# Edits at the interface between a minibinder and a SoxY domain

The target was a bacterial Ig-like SoxY domain-containing protein.

Target sequence: MSRRQMLWRVGAAGLVALWPAGGWTTQETVQQAIRQRIGAREPQAGGMTVTLPKIAETGNSVPLTVTVDSAMTREDHVLRIHVFVPGNPEPVAATYHLGVRAGKAQIGTQIRLARSQTVLAMAEMNDGSVRSGSASIIVTLGACVDEIWTD

Starting minibinder sequence: MSRAKEYAEKLAEYGKKKYPNIKFKALDEDGSSFTFEFESNDPDDPDYIIVEMNLDYTFPSYFSVVFDDKELPFELFQ

The predicted pose of the binder on its target:
């Protein structure tokens, strides 16, 4: 119950940051989303891997894997993995909250990409540090964002 | 019922069937955000993976996570 309450409060805080999106570039929107998630902490490149294909014919369904180099012990573990898609109209694709029983800090998903871009992932570590990783992809046909259900 | 809620219920049923030792909940109350939890049935060591997804830019039906050192793919609409 308490973890579900924290999740809802985190989501609500993210919505407060959206008010300037109508007049701003995608780059500024992504920087606001990053600040909302990691605050003033400076991400350090490395210690994680973002895997995407180099080219996708369509952006509708692109496989993504993120792996963070962590033993997932009480002393060294990942708290959250954030996936940012700066070339999309909304910059945050997903956030994963991990417990140490994950045993491996790895997530896989499929994402929609509106255009060629560099996908960015950040991992918040239990010691307060933030790691980052990125991967660039060329997208020939950008995604339509309306099709969540296809029967 | 919203499409996100319908989808969340399908994920929970998939998880119960395929991974019976893991308790799955979907906590989506909005059509633009989707949250669900993985929870062990072990009462001595419960834990969670919580996934917040922007449903415009992700496919919750096509994801995987690792829990208890096991990769857990979810593939609802292949």
């Amino acid at each position: 119950m308490s973890r579900r309450q924290m999740l809802w409060r985190v989501g609500a805080a993210g919505l407060v940051a959206l008010w300037p999106a109508g007049g701003w570039t995608t780059q500024e929107t992504v920087q606001q989303a990053i600040r909302q998630r990691i605050g003033a902490r400076e991400p350090q490149a490395g210690g994680m891997t973002v895997t995407l294909p180099k080219i996708a014919e369509t952006g509708n369904s692109v496989p993504l894997t993120v792996t963070v180099d962590s033993a997932m012990t009480r002393e060294d573990h990942v708290l959250r993995i954030h996936v940012f898609v700066p070339g999309n109209p909304e910059p945050v694709a997903a956030t994963y909250h991990l417990g140490v029983r994950a045993g491996k800090a790895q997530i896989g998903t499929q994402i929609r990409l509106a255009r060629s871009q560099t996908v960015l992932a950040m991992a918040e570590m239990n010691d307060g540090s933030v790691r980052s990783g990125s991967a660039s992809i060329i997208v020939t046909l950008g995604a339509c964002v309306d099709e969540i259900w296809t029967d | 019922m919203s499409r996100a809620k319908e989808y969340a219920e399908k994920l929970a049923e998939y998880g119960k069937k395929k991974y019976p030792n893991i308790k799955f909940k979907a906590l989506d109350e909005d059509g633009s955000s989707f949250t669900f939890e993985f929870e062990s049935n072990d009462p001595d060591d419960p834990d969670y993976i919580i996934v917040e997804m922007n449903l415009d830019y992700t496919f919750p039906s096509y994801f995987s996570v690792v829990f208890d050192d096991k990769e857990l793919p979810f593939e609802l609409f292949q």

All structures and outcomes described here were computed predictions, and none was measured experimentally.

## Binder strand 3 and the loop after it

Design 1, R3F+A4Y+I49F, was predicted to bind much more weakly than the starting binder, the first incumbent. Binder I49, in strand 3, had rested against target L98, while positions 3 and 4 in helix 1 had no steady contact. The variant could not be placed reliably on the target, so its new contacts were unknown.

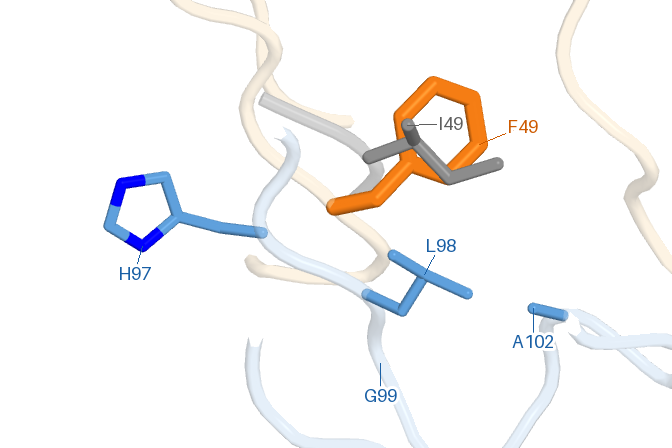
Binder edit I49F beside target H97, L98, G99 and A102, with the old side chain gray, the new one orange and target residues blue. In every panel, a dashed line is a polar contact in that particular model; the discussion ignores those that don't recur across predictions.

For design 2, modeling suggested that R3K+Y57K+E71K loosened binding relative to the incumbent. Binder loop residue Y57 had lain against target N88, P89 and E90, whereas helix residue R3 and strand 5 residue E71 contributed little contact. Lysine may have suited that target loop poorly, but no dependable complex emerged to show it.

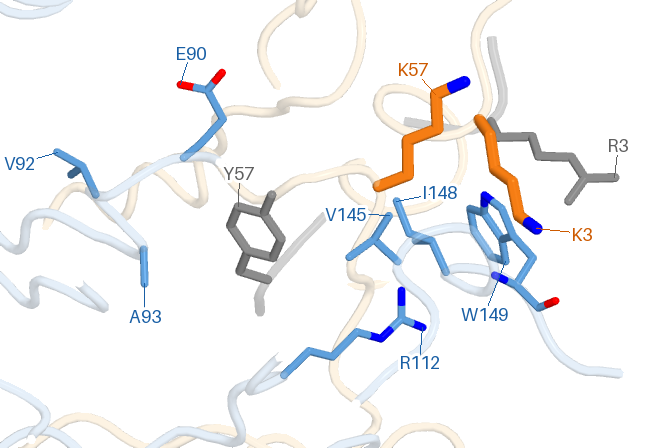
Y57K and R3K, overlaid on the incumbent's pose, near target E90, A93, R112 and W149.

Swapped into the incumbent, I50Q+V65Q+D68E (design 3) impaired predicted binding. Binder I50 in strand 3 had paired with target H97, V65 in strand 4 had touched target Y96, and loop residue D68 had formed a salt bridge with target R101. The variant's placement was uncertain, and no single edit could be blamed.

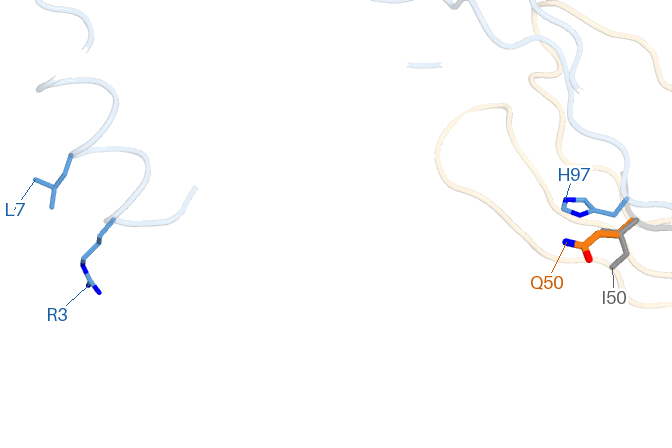
Binder edit I50Q with target R3, L7 and H97.

In design 4, E29Q+Y57Q+S61K, predicted binding was stronger, and this variant became the incumbent. All three edits lay in binder loops. Q57 kept the backbone pairing with target R112, lay against E90 and A93, and gained a hydrogen bond to N88, plausibly because an amide suited this polar patch. Binder K61 added a backbone hydrogen bond to target Q110, while binder Q29 had no lasting contact. The edits' separate contributions were unresolved.

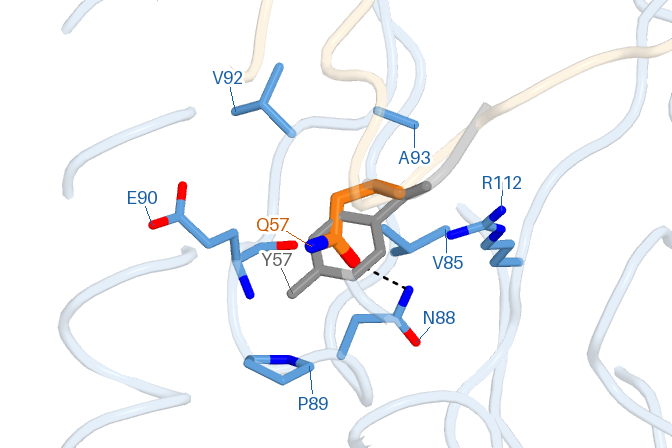
Y57Q with target N88, P89, E90, A93 and R112.

## The face along target A93–A102

The computation for design 5, I49V+F63I+E71K, gave much weaker binding than for the incumbent. Binder I49 had contacted target L98 and A102, F63 in strand 4 had met target T109, and E71 had grazed target Q106. Smaller side chains may have left gaps, although the variant had no trustworthy pose.

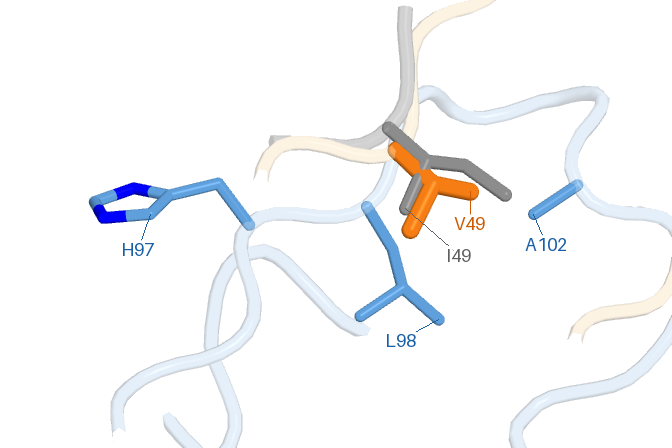
I49V with target H97, L98 and A102.

Edited by R3I+V51Y+Q57M (design 6), the incumbent was expected to bind much less strongly. Binder V51 in strand 3 had sat against target Y96, and binder R3 had only brushed target W149. Tyrosine may have been too bulky at 51, and methionine lacked the amide of Q57, but no reliable structure supported either inference.

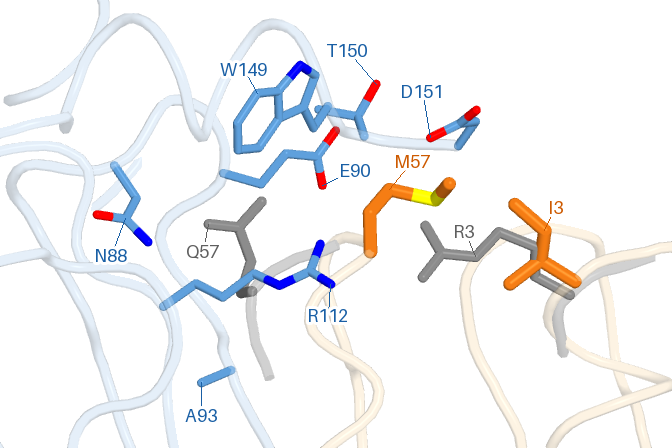
Q57M and R3I, overlaid on the incumbent's pose, near target N88, E90, R112 and W149.

Design 7, D47Y+I50Q+M53F, was a much weaker predicted binder than the incumbent. Binder loop residue Y47 still contacted target R101 but lacked aspartate's complementary charge, and binder S40 lost its hydrogen bond to that arginine. In strand 3, Q50 preserved the pairing with target H97, and F53, like methionine, made only marginal contact. The altered surroundings of R101 offered one possible explanation.

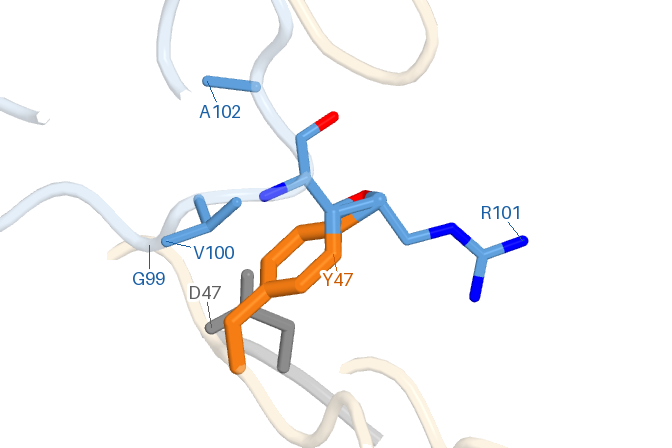
D47Y with target G99, V100, R101 and A102.

For design 8, the model indicated that I49Y+V51Y greatly loosened binding relative to the incumbent. These strand 3 side chains had lain against target L98, A102 and Y96. No convincing complex was obtained, but large rings might have crowded the seam where binder and target backbones paired.

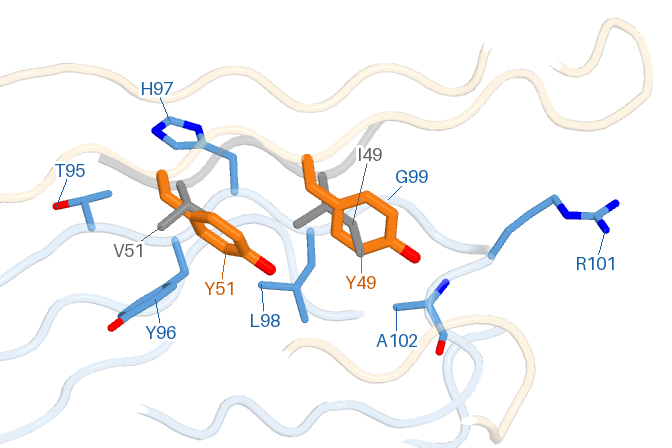
I49Y and V51Y with target Y96, H97, L98 and A102.

Introduced into the incumbent, R3E+M53Q+D69G (design 9) boosted predicted binding and was carried forward. Binder M53 had only skimmed target A93 and A94, whereas Q53 settled against A94 and Y96 and hydrogen-bonded to Y96 and T109. An amide can donate and accept hydrogen bonds, which probably suited these hydroxyl-bearing neighbors. Binder E3 also reached target T150, and loop residue G69 retained the backbone pairing with target A102, so Q53 could not be credited alone.

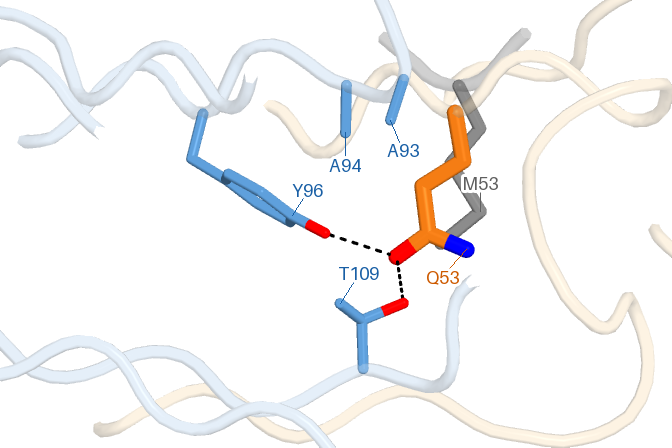
M53Q with target A93, A94, Y96 and T109.

## Binder strand 4 and its surroundings

In design 10, Y7I+S32D+V66F, modeled binding was about as strong as in the incumbent, which was retained. In binder strand 4, F66 kept valine's contact with target K104 and added Q106. Helix position 7 and loop position 32 lost faint contacts with the target's C-terminal end. These changes were either unimportant or offset one another.

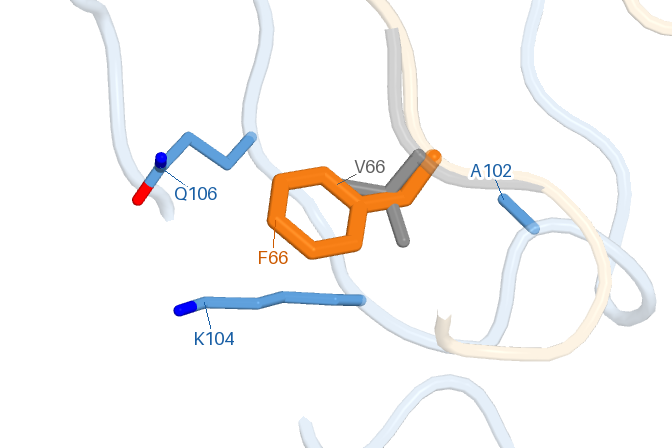
V66F with target A102, K104 and Q106.

Computed binding for design 11, P60L+F63P+S64E, was much weaker than the incumbent's. Binder loop residue P60 had leaned on target W149, and S64 in strand 4 had paired with the backbone of target G108. Proline lacks a backbone NH and may have distorted the strand at 63, though the variant's position remained undetermined.

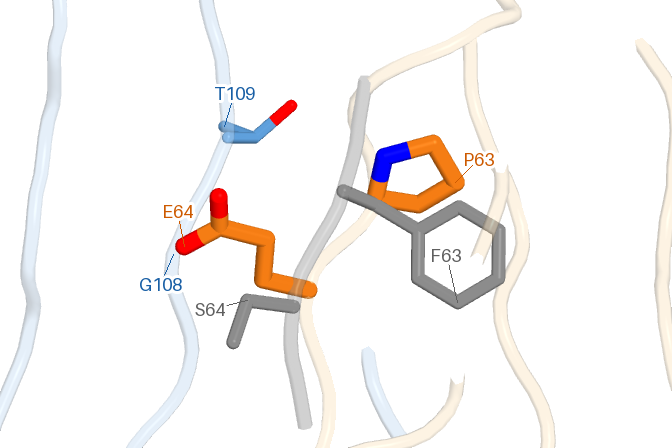
S64E and F63P with target G108 and T109.

Once edited by Q53W+Y62Q+F67W (design 12), the incumbent was predicted to bind far less strongly. Binder W53 kept a hydrogen bond to target Y96 but lost the one to T109. In strand 4, Q62 traded packing against target T109 and Q110 for a backbone hydrogen bond, and W67 scarcely reached target R101. Binder F59 also lost its pairing with Q110, suggesting a broadly poorer fit.

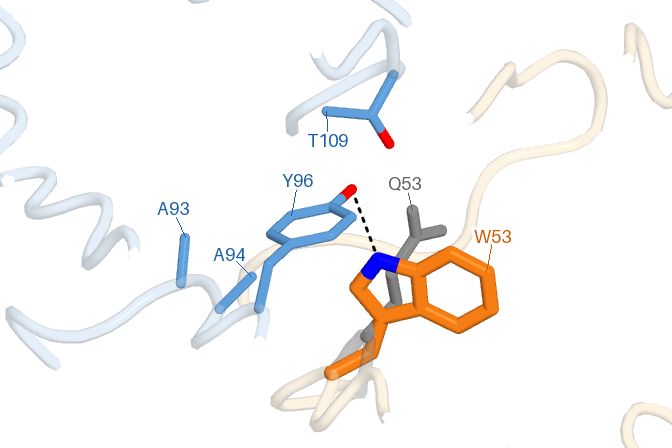
Q53W with target A93, A94, Y96 and T109.

Design 13, Q29I+F63I, bound more weakly than the incumbent in the prediction. Binder position 29 still had no steady contact and 63 still only grazed target G108 and T109, so local contacts did not explain the result. The binder shifted, however, and Q53 and Q57 lost their packing against target Y96 and E90, respectively.

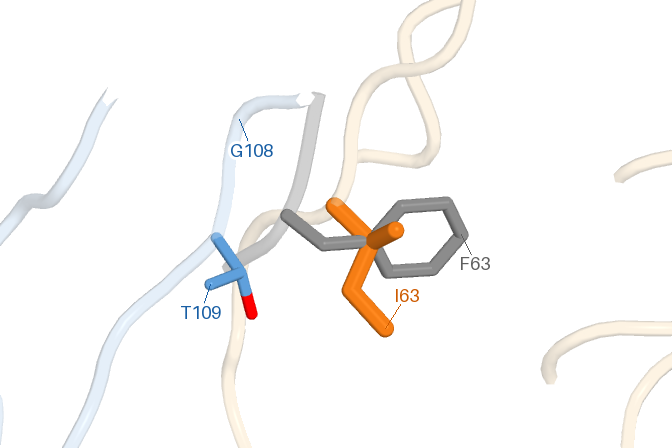
F63I with target G108 and T109.

## Binder strand 3 and its flanking loops

For design 14, the modeled complex suggested that D47T+I50V+E52M loosened binding relative to the incumbent. Binder T47 lost aspartate's contacts with target G99, V100 and R101. The binder moved, and strand 3 positions 50 and 52 no longer paired with the backbone of target H97 and T95. This partial separation of the strands probably contributed.

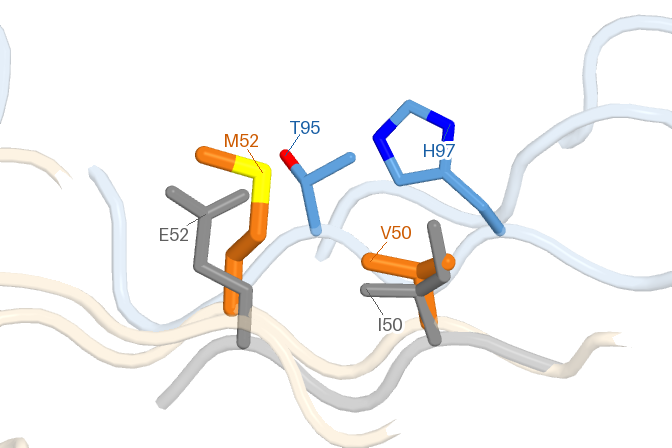
E52M and I50V with target T95 and H97.

Placed in the incumbent, E3F+Q53F+Q57Y (design 15) severely impaired predicted binding. In a shifted complex, binder F3 left target T150, F53 lost the hydrogen bonds to target Y96 and T109, and Y57 retained only contact with target R112. The rings apparently could not replace the glutamines' polar interactions.

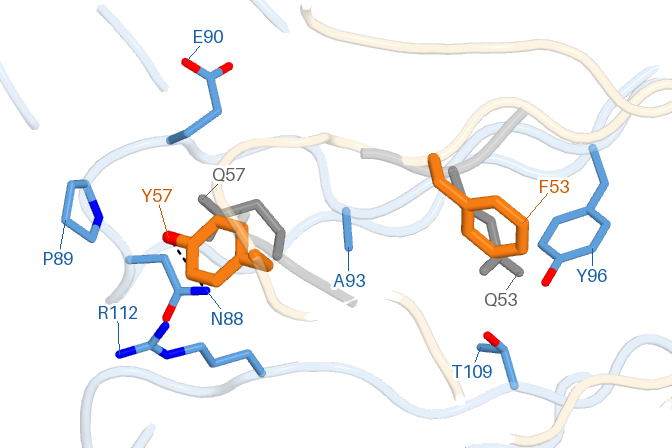
Q57Y and Q53F with target N88, E90, Y96, T109 and R112.

In design 16, F59N+F63I, computed binding was stronger than in the incumbent, and both edits were kept. Binder loop residue F59 had rested on target S61, Q110 and W149. N59 instead hydrogen-bonded to target S61, a natural partner for a small amide, and preserved the backbone pairing with Q110. Binder I63 remained marginal, while Y62 gained a backbone hydrogen bond to target T109. Since F63I also appeared in design 13, F59N seemed the likelier contributor, but neither was tested alone.

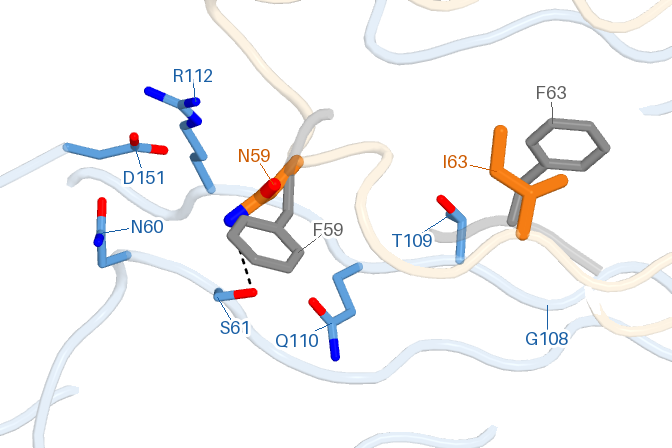
F59N and F63I with target S61, G108, T109 and Q110.

The computation for design 17, N54Y+Q57K+F67M, gave much weaker binding than for the new incumbent. In binder strand 3, Y54 stayed paired with target A93 but lost asparagine's hydrogen bond to the V92 backbone. Binder K57 lost glutamine's contacts and merely brushed target R112, perhaps through repulsion between like charges. Binder M67 still met target R101.

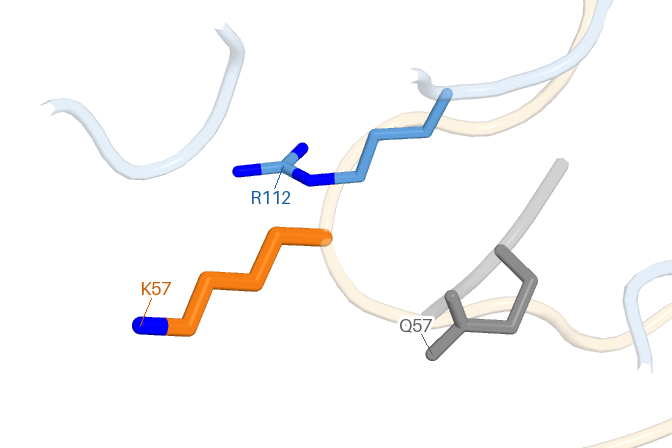
Q57K near target R112, with the incumbent overlaid on the variant's pose.

With I50V+E52F+Y62L (design 18), the binder was expected to bind much less strongly than the incumbent. Binder I50 and E52 had paired with target H97 and T95, E52 had also hydrogen-bonded to H97, and Y62 had covered target T109 and Q110. Phenylalanine could not supply glutamate's polar interaction, but without a credible pose the cause stayed uncertain.

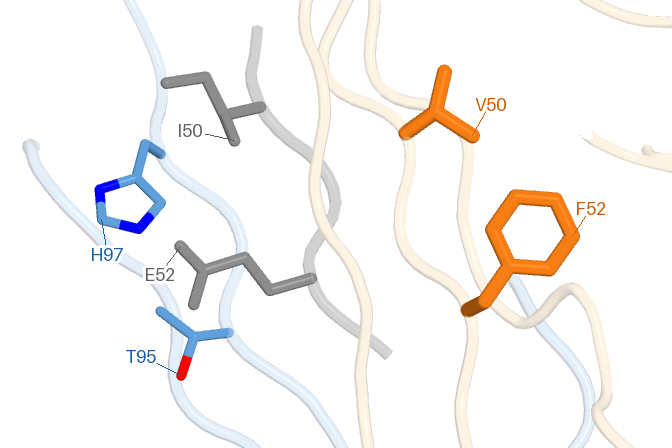
E52F and I50V, overlaid on the incumbent's pose, near target T95 and H97.

## The whole interface

Design 16 was the best overall, with much stronger predicted binding than the start. It carried R3E+E29Q+M53Q+Y57Q+F59N+S61K+F63I+D69G.

Final sequence: MSEAKEYAEKLAEYGKKKYPNIKFKALDQDGSSFTFEFESNDPDDPDYIIVEQNLDQTNPKYISVVFDGKELPFELFQ

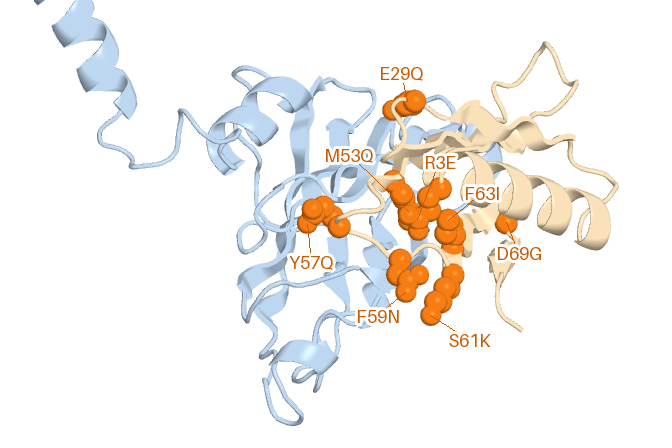
The final complex, with the target pale blue, the binder pale orange and side chains that differ from the start as orange spheres.

The predictions favored an interface built on backbone pairing. Binder positions 48, 50, 52 and 54 ran along target G99, H97, T95 and A93. Binder 57, 59 and 64 paired with target R112, Q110 and G108, and binder 68 and 69 with target R101 and A102.

Side-chain preferences were inferred from combined edits. The favored designs placed amides beside polar target groups: binder Q53 at target Y96 and T109, Q57 at N88, N59 at S61, and N54 at the V92 backbone. They kept branched hydrophobic binder residues I49, I50 and V51 against target L98, H97 and Y96, with E52 beside H97 and Y62 over T109 and Q110. Binder S40, F67 and the acidic D47 and D68 surrounded target R101.

The predictions disfavored designs with aromatic residues at binder positions 49 or 51–54, lysine or methionine at 57, proline at 63, or loss of the aspartate at 47.